The target is a type VII secretion target from Actinomyces, and the sequence used here may be one domain of it. Type VII systems export proteins across the cell envelope of Actinobacteria and related bacteria.

The target sequence is: MSDLSLDPDILNSLAARVDMTADDLDSVTFTSPADLGPSTGAVSGALQKLGSRVTSAASSARSTATSMRSAARQFTDTDEAVAQGAHSIEVGGAGRI

The binding site spans two target helices and the loop between them. Along the first helix, the target offers I10, L11, L14, V18, T21 and L25, with R17 and D24 adding charge. The loop contributes V28, F30, P33 and L36. The second helix presents A42, V43, A46, L47, L50, V54 and A57, then a stretch rich in serine and threonine (S60, S63, T64, S67) that ends near M68 and F75. R53 is the main positive charge in the middle of this surface.

The binder is an 83-residue protein with two helices joined by a loop.

The starting design, which serves as the first reference, is: MSKKEKYKAELRNKGEDLDEEFDEIRKLLEDIVDLKDSIKDEEHREKFTEVIDEAKDQYEEEKRKYKKIYDLIEEAINILENS

Co-folded model of the target and the binder:
């Protein structure tokens, strides 16, 4: 009855999509200006800090993807690993063409 | 606490942490924009405006990517909830 929502493959797919989006997030650079007079250093420093925070956010997103994979693995190891010890032996049950 | 509830709580905490990270990014950008008031030279203000416009565009792109990540976390939580 309630077996449809916990497909480890869906969780692993979501984790992969998070990782891909985190890679996209991490690819951004904020260009520092060459000369703004006395404010050049402050602006450049702030832009560098902004870039560093985006990198931290990407890293946090990747940690979340790792947690998603851990969840998928826990349910695979507990329930389906036992049932699939010999690799999907029970093919052809209710899932016929 | 069940395994499902432990993982849901962990994912919610990570989503909140990510949301806070992006709020700090927004605040930093606002602080940078506010530096315009301290730039008195007209040519420097024009260059600053170009830099800020580019940074705002890049921030909006990053915000879109962040929202995509947040939505994926919510989907994962929903899967755990419904199982």
């Amino acid at each position: 009855m309630s077996d449809l929502s916990l497909d480890p493959d869906i969780l692993n797919s979501l984790a992969a999509r998070v990782d891909m989006t985190a890679d996209d997030l991490d690819s951004v650079t904020f260009t520092s200006p060459a000369d703004l007079g006395p404010s050049t250093g402050a602006v450049s420093g702030a832009l560098q800090k902004l870039g560093s925070r985006v990198t931290s956010a990407a890293s946090s997103a990747r940690s979340t993807a790792t947690s998603m994979r851990s969840a998928a693995r826990q349910f695979t190891d507990t329930d389906e690993a036992v049932a699939q010890g010999a690799h999907s032996i029970e093919v052809g049950g209710a899932g016929r063409i | 606490m069940s395994k499902k509830e432990k993982y849901k709580a962990e994912l919610r905490n990570k989503g909140e942490d990510l949301d806070e990270e992006f709020d700090e990014i927004r605040k930093l950008l606002e602080d940078i924009v506010d530096l315009k008031d301290s730039i008195k030279d007209e040519e420097h203000r024009e260059k600053f405006t170009e830099v800020i416009d580019e940074a705002k565009d890049q921030y909006e792109e990053e915000k879109r990517k962040y929202k995509k990540i947040y939505d994926l976390i919510e989907e994962a939580i929903n899967i755990l909830e419904n199982s």

Binder helix 1 runs along the second target helix, from F75 at one end to V43 at the other. Binder helix 2 covers the target loop and the first target helix. All structures and outcomes described here are computed, with each mutation's effect inferred from how a structure prediction model rates the interface; nothing is measured.

Candidate 1 combines four binder mutations, E10→V, E21→D, I32→V and I79→L, and the calculation sees no real difference from the reference, which stays in place. E10 hydrogen-bonds to target S67, and V10 hardly reaches it. D21 keeps both the salt bridge with target R53 and the hydrogen bond to S60, as expected when the negative charge is retained. V32 still covers A46 and L47 but gives up L50, while L79 adds L6 to I10 and L11. Any gains and losses among the four cannot be separated.

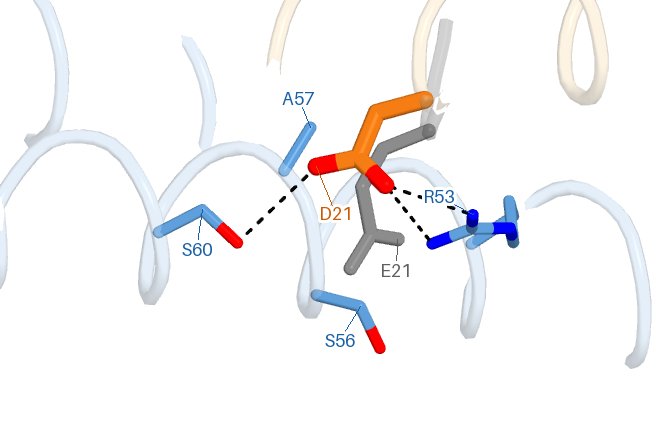
Close-up of E21→D, with the old side chain gray, the new one orange and target residues R53, S56, A57 and S60 blue. Throughout, dashed lines are the polar contacts of just the one model drawn; only those that persist from model to model count as bonds in the text.

Candidate 2 carries K6→L alone, and the mutation is predicted to be harmless, neither helping nor hurting. Binder residue 6, in helix 1, has no steady contact with the target as lysine or as leucine. That absence fits the flat result. The reference is unchanged.

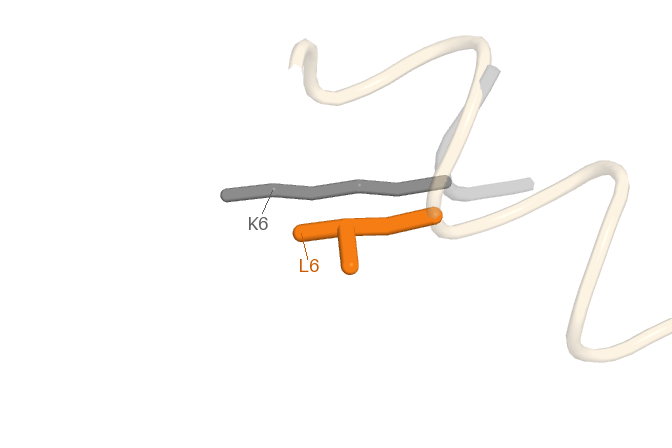
Close-up of K6→L on binder helix 1, where no target residue is close enough to be drawn.

Candidate 3 tests I32→V by itself, and it performs on a par with the reference in silico. I32 sits in binder helix 1 against target A46, L47 and L50. The shorter valine keeps the first two and loses L50, yet remains apolar against an apolar patch, which probably explains why so little changes. The mutation is not carried forward.

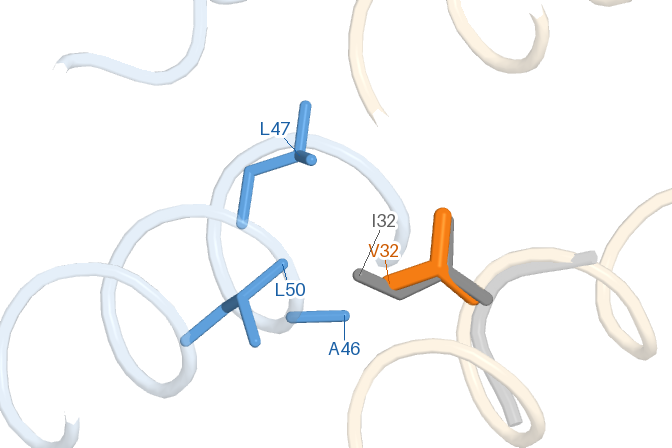
Close-up of I32→V beside target residues A46, L47 and L50.

Candidate 4 makes the single mutation L11→F, and it is a better predicted binder than the reference. L11, in binder helix 1, rests on target M68; F11 covers both M68 and S67. The larger aromatic side chain likely fills more of this part of the surface. Binder K3 also gains contact with F75. F11 is kept, and this design becomes the reference.

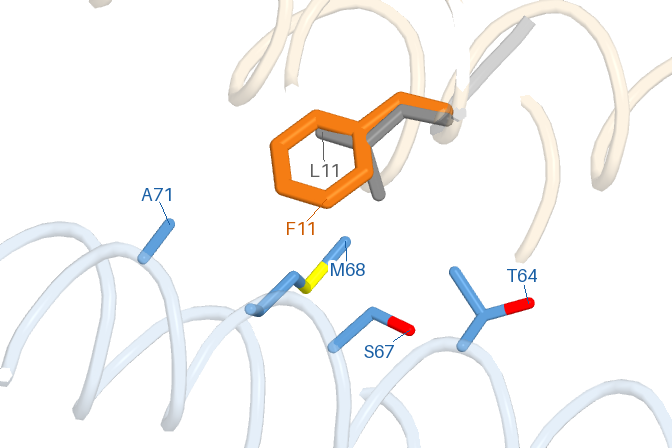
Close-up of L11→F beside target residues T64, S67, M68 and A71.

Candidate 5 adds Y7→F, E21→R, K68→E and L72→V, and this set is predicted to diminish binding by a large margin. F7 keeps the tyrosine's contacts with target S70, A71 and Q74. R21 loses the salt bridge with R53 and hydrogen-bonds to S56 instead. E68 only grazes T21, and V72 exchanges R17 for L14 while holding V18. Placing a positive charge near R53 is a plausible source of harm, but the four mutations are not separated. The reference stands.

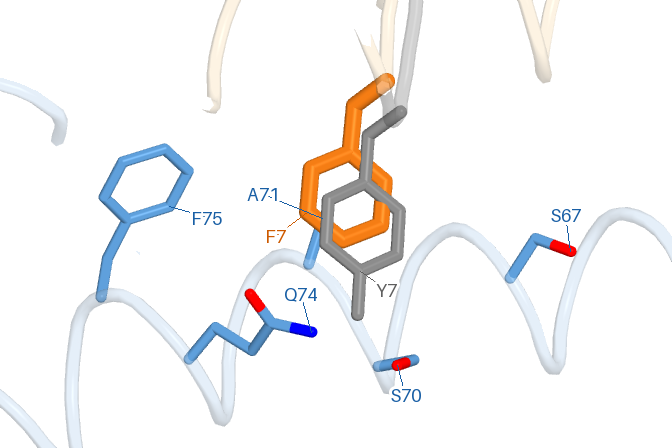
Close-up of Y7→F beside target residues S67, S70, A71, Q74 and F75.

Candidate 6 brings together Y7→I, L18→W, E62→K and S83→V, and the calculation strongly disfavors it. I7 retains A71 but trades S70 and Q74 for F75. W18 moves from A57 to A61, and V83 stays on L6. K62 actually gains hydrogen bonds to the backbone of target L25 and V28, along with contacts to F30 and V54. More contacts at one position evidently do not rescue the whole, and the contacts do not show which mutation is to blame. None is kept.

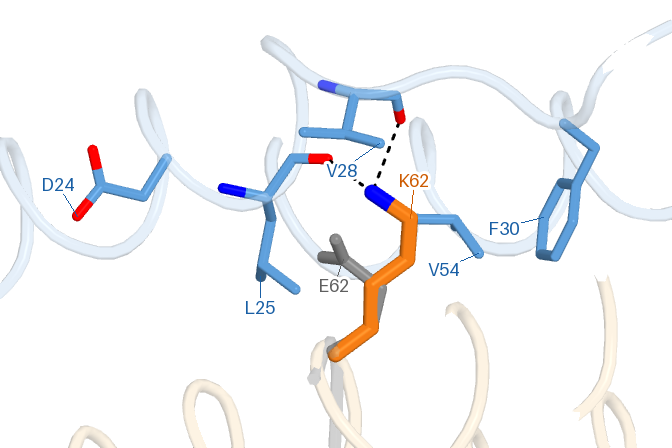
Close-up of E62→K beside target residues D24, L25, V28, F30 and V54.

Candidate 7 changes only K14→R, and it outperforms the reference in silico. R14 has the same direct contacts as the lysine: a hydrogen bond to target S63 and packing on S63 and T64. The differences appear farther along binder helix 1, where E21 gives up its salt bridge with R53 for hydrogen bonds to S60 and the backbone of A57, and E24 takes over R53. The contacts at position 14 do not themselves explain the gain. R14 joins F11 in the new reference.

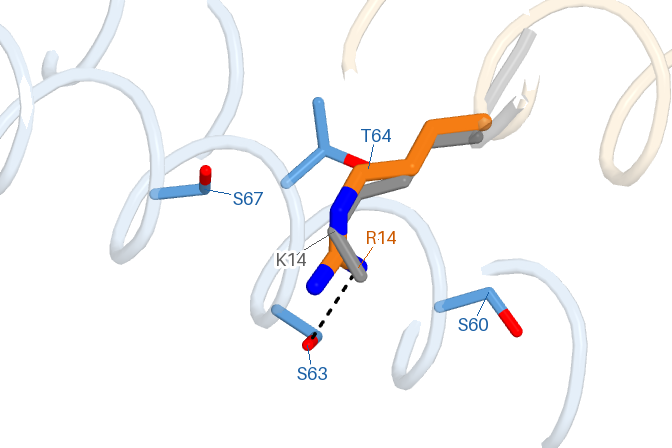
Close-up of K14→R beside target residues S60, S63, T64 and S67.

Candidate 8 introduces L29→R, K47→E, E54→D and I73→V, and it is a far poorer predicted binder. R29 loses the slight touch that L29 has with target L50, and D54 loses a similar touch on T31. E47 packs on L36, whereas V73 keeps M68 but drops T64. Binder L18 and F22 also come away from A57. The weakened apolar contacts may contribute, though no single mutation can be held responsible. The reference does not move.

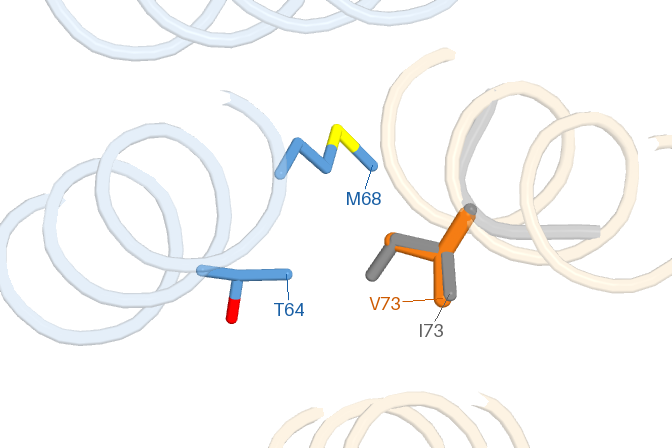
Close-up of I73→V beside target residues T64 and M68.

Candidate 9 consists of Y59→F alone, and this mutation is predicted to be harmful. Y59, in binder helix 2, has only marginal contact with target F30, and F59 has no steady contact at all. The change removes a single hydroxyl group, and the listed contacts do not account for the size of the drop. Y59 is retained.

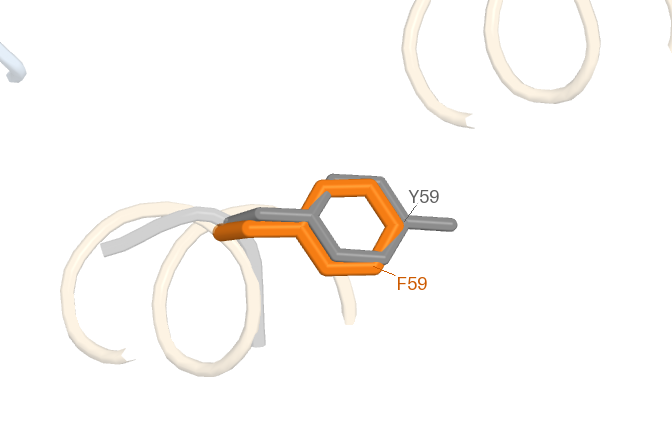
Close-up of Y59→F on binder helix 2, where no target residue is close enough to be drawn.

Candidate 10 joins E16→Q, E21→S, I32→V and Q58→E, and it underperforms the reference in silico. Residue 16 makes no steady target contact before or after, and E58 keeps the glutamine's packing on V28 and F30. V32 again gives up L50. The clearest local loss is at position 21, where S21 no longer hydrogen-bonds to S60 or the backbone of A57. A short, uncharged side chain may be a poor substitute there, but the mutations come as a group. The reference is unaltered.

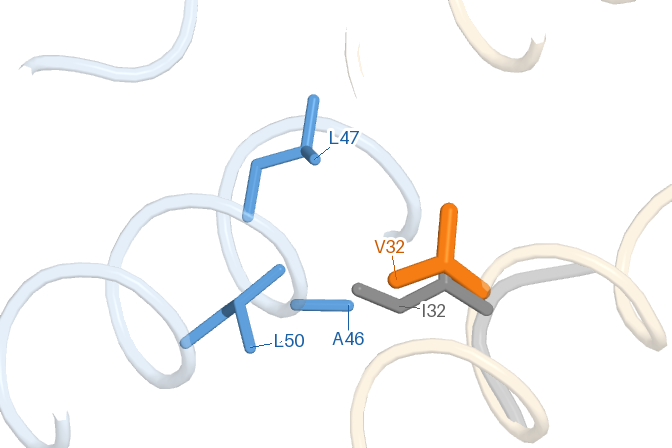
Close-up of I32→V, as introduced in this group, beside target residues A46, L47 and L50.

Candidate 11 contains L18→I, L35→N, E54→Y and L72→I, and the calculation disfavors it. I18 shifts from target A57 to S60 and A61. N35 loses all steady contact, including the packing of L35 on V43. Y54 merely brushes T29, while I72 adds L14 to R17 and V18. Losing an apolar side chain opposite V43 is a reasonable suspect, though not an isolated one. All four are dropped.

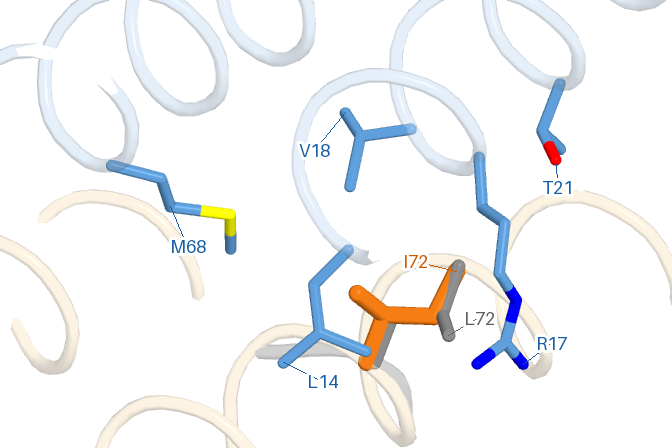
Close-up of L72→I beside target residues L14, R17, V18, T21 and M68.

Candidate 12 groups K3→I, K6→L, E10→D and F48→M, and together they are predicted to boost binding. K3 packs on target F75 and hydrogen-bonds to T78; I3 packs on Q74 instead. L6 still has no steady contact, D10 preserves the hydrogen bond to S67, and M48 holds L36 and V43 as F48 does. With some contacts lost and few gained, the interface does not explain the improvement. All four mutations enter the new reference.

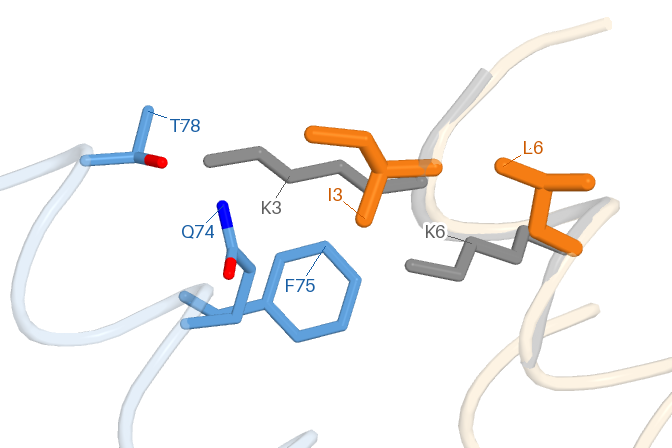
Close-up of K3→I and K6→L beside target residues Q74, F75 and T78.

Candidate 13 unites I32→V, V51→L, K65→Y and Y66→L, and it is a better predicted binder than the reference. V32 keeps A46 and L47. L51 extends from target P33 to T31 and L47. Y65 covers T21, D24, L25 and V28, though the lysine's hydrogen bond to the backbone of D24 is gone, and L66 gains L25. Wider apolar coverage by binder helix 2 probably helps, but the share owed to each mutation is unknown. All four are carried forward.

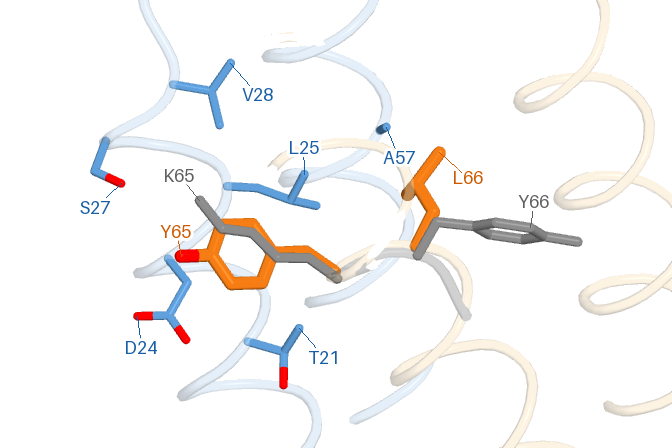
Close-up of K65→Y and Y66→L beside target residues T21, D24, L25, S27, V28 and A57.

Candidate 14 applies E24→W, L29→Y, K47→Y and K68→Q, and the prediction is essentially level with the reference. W24 packs on R53 but cannot form the glutamate's salt bridge. Y29 keeps L50. Y47 gains packing on P33, D35 and L36, plus a hydrogen bond to the backbone of A34, while Q68 only skims T21. New contacts near the target loop may offset losses elsewhere. The reference is retained.

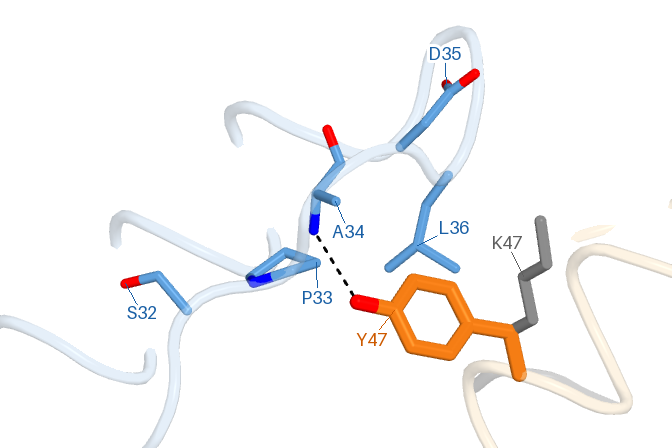
Close-up of K47→Y beside target residues S32, P33, A34, D35 and L36.

Candidate 15 replaces I3→Y, and the mutation is predicted to be neutral. Y3 packs on target F75 as well as the Q74 already covered by I3. One additional aromatic contact at this end of binder helix 1 apparently brings no measurable advantage in the calculation. I3 remains.

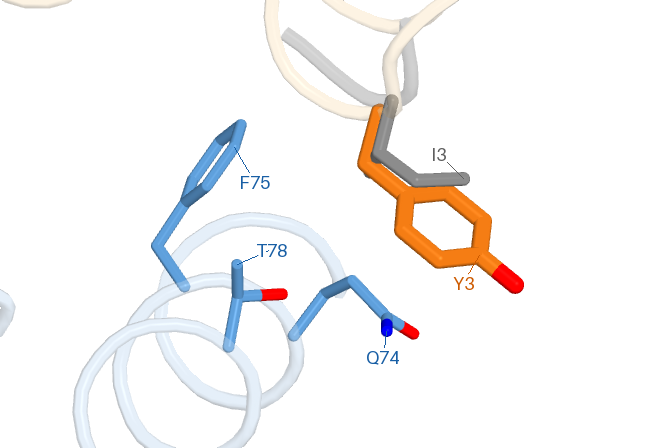
Close-up of I3→Y beside target residues Q74, F75 and T78.

Candidate 16 swaps I39→L in the binder loop, and its predicted binding is indistinguishable from that of the reference. I39 packs on target S39, while L39 only lightly touches S39 and L36. The two side chains are similar in size and both apolar, which fits the lack of change. I39 stays.

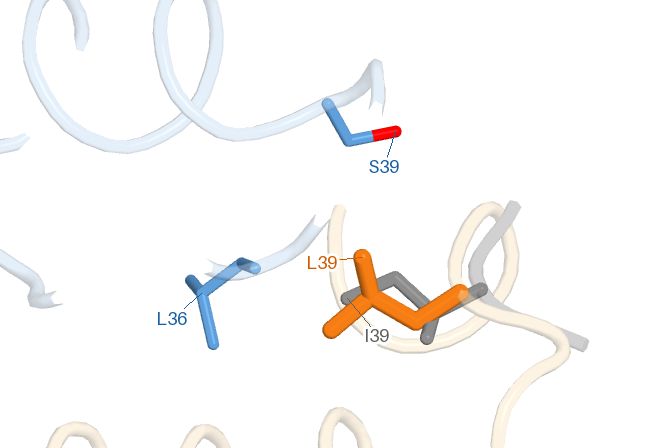
Close-up of I39→L beside target residues L36 and S39.

Candidate 17 makes N82→D near the end of binder helix 2, and the calculation neither favors nor disfavors it. N82 has slight contact with target S5; in the mutant, the backbone of D82 hydrogen-bonds to S5. Because that bond does not involve the new side chain, it says little about the value of the added charge. N82 is kept.

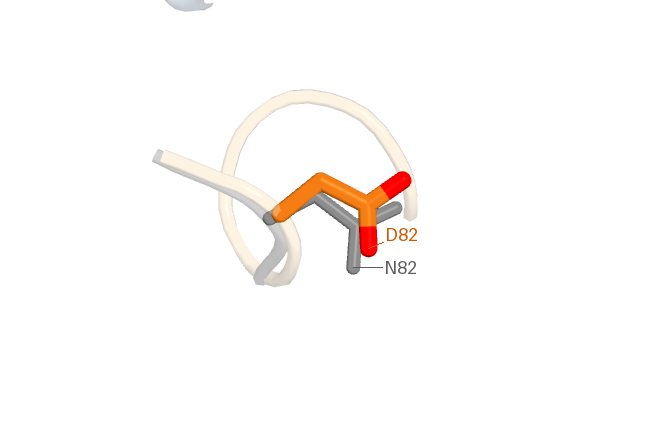
Close-up of N82→D near the end of binder helix 2, where no target residue is close enough to be drawn.

The overall best design is therefore candidate 13, which combines L11→F, K14→R, K3→I, K6→L, E10→D, F48→M, I32→V, V51→L, K65→Y and Y66→L. It is a far better predicted binder than the starting design, and its interface is modelled with confidence.

The final sequence is: MSIKELYKADFRNRGEDLDEEFDEIRKLLEDVVDLKDSIKDEEHREKMTELIDEAKDQYEEEKRYLKKIYDLIEEAINILENS

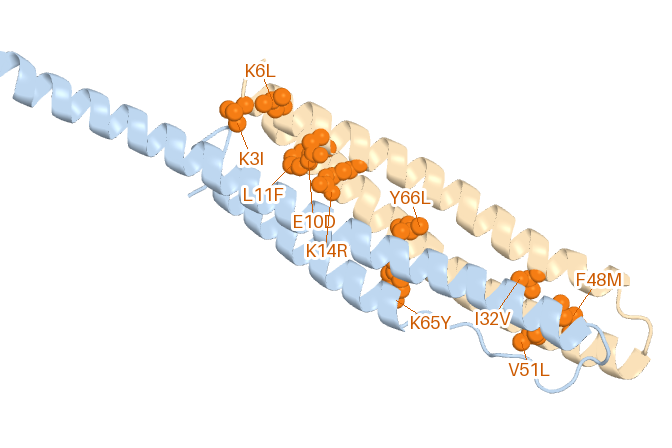
The whole final complex, with the target pale blue, the binder pale orange and the side chains that differ from the start shown as orange spheres.

The predictions favor a binder that lays two mostly apolar faces against this target and places a few polar groups precisely. On binder helix 1, F11 over S67 and M68 has the clearest support, because its mutation is tested alone. R14 is equally well supported beside S63 and T64, although the reason is less clear. Position 32 needs an apolar side chain against A46 and L47, and isoleucine and valine serve about equally when compared directly. L35 suits the neighboring A42 and V43; asparagine there appears only in a poorer group.

Acidic side chains at binder positions 21 and 24 suit R53. At position 21, aspartate is tolerated within a neutral group, while arginine and serine occur only in poorer ones. At position 10, glutamate and aspartate both reach S67, but the neutral group containing valine leaves the need for that hydrogen bond unproven.

On binder helix 2, M48, L51, Y65 and L66 form a favored apolar and aromatic surface over the target loop and first helix, with their individual contributions unresolved. Y59 deserves to be left alone, since even losing its hydroxyl is predicted to be harmful. The predictions also advise caution with positive charge near R53, with polar substitutions opposite V43, and with judging a mutation by its number of new contacts.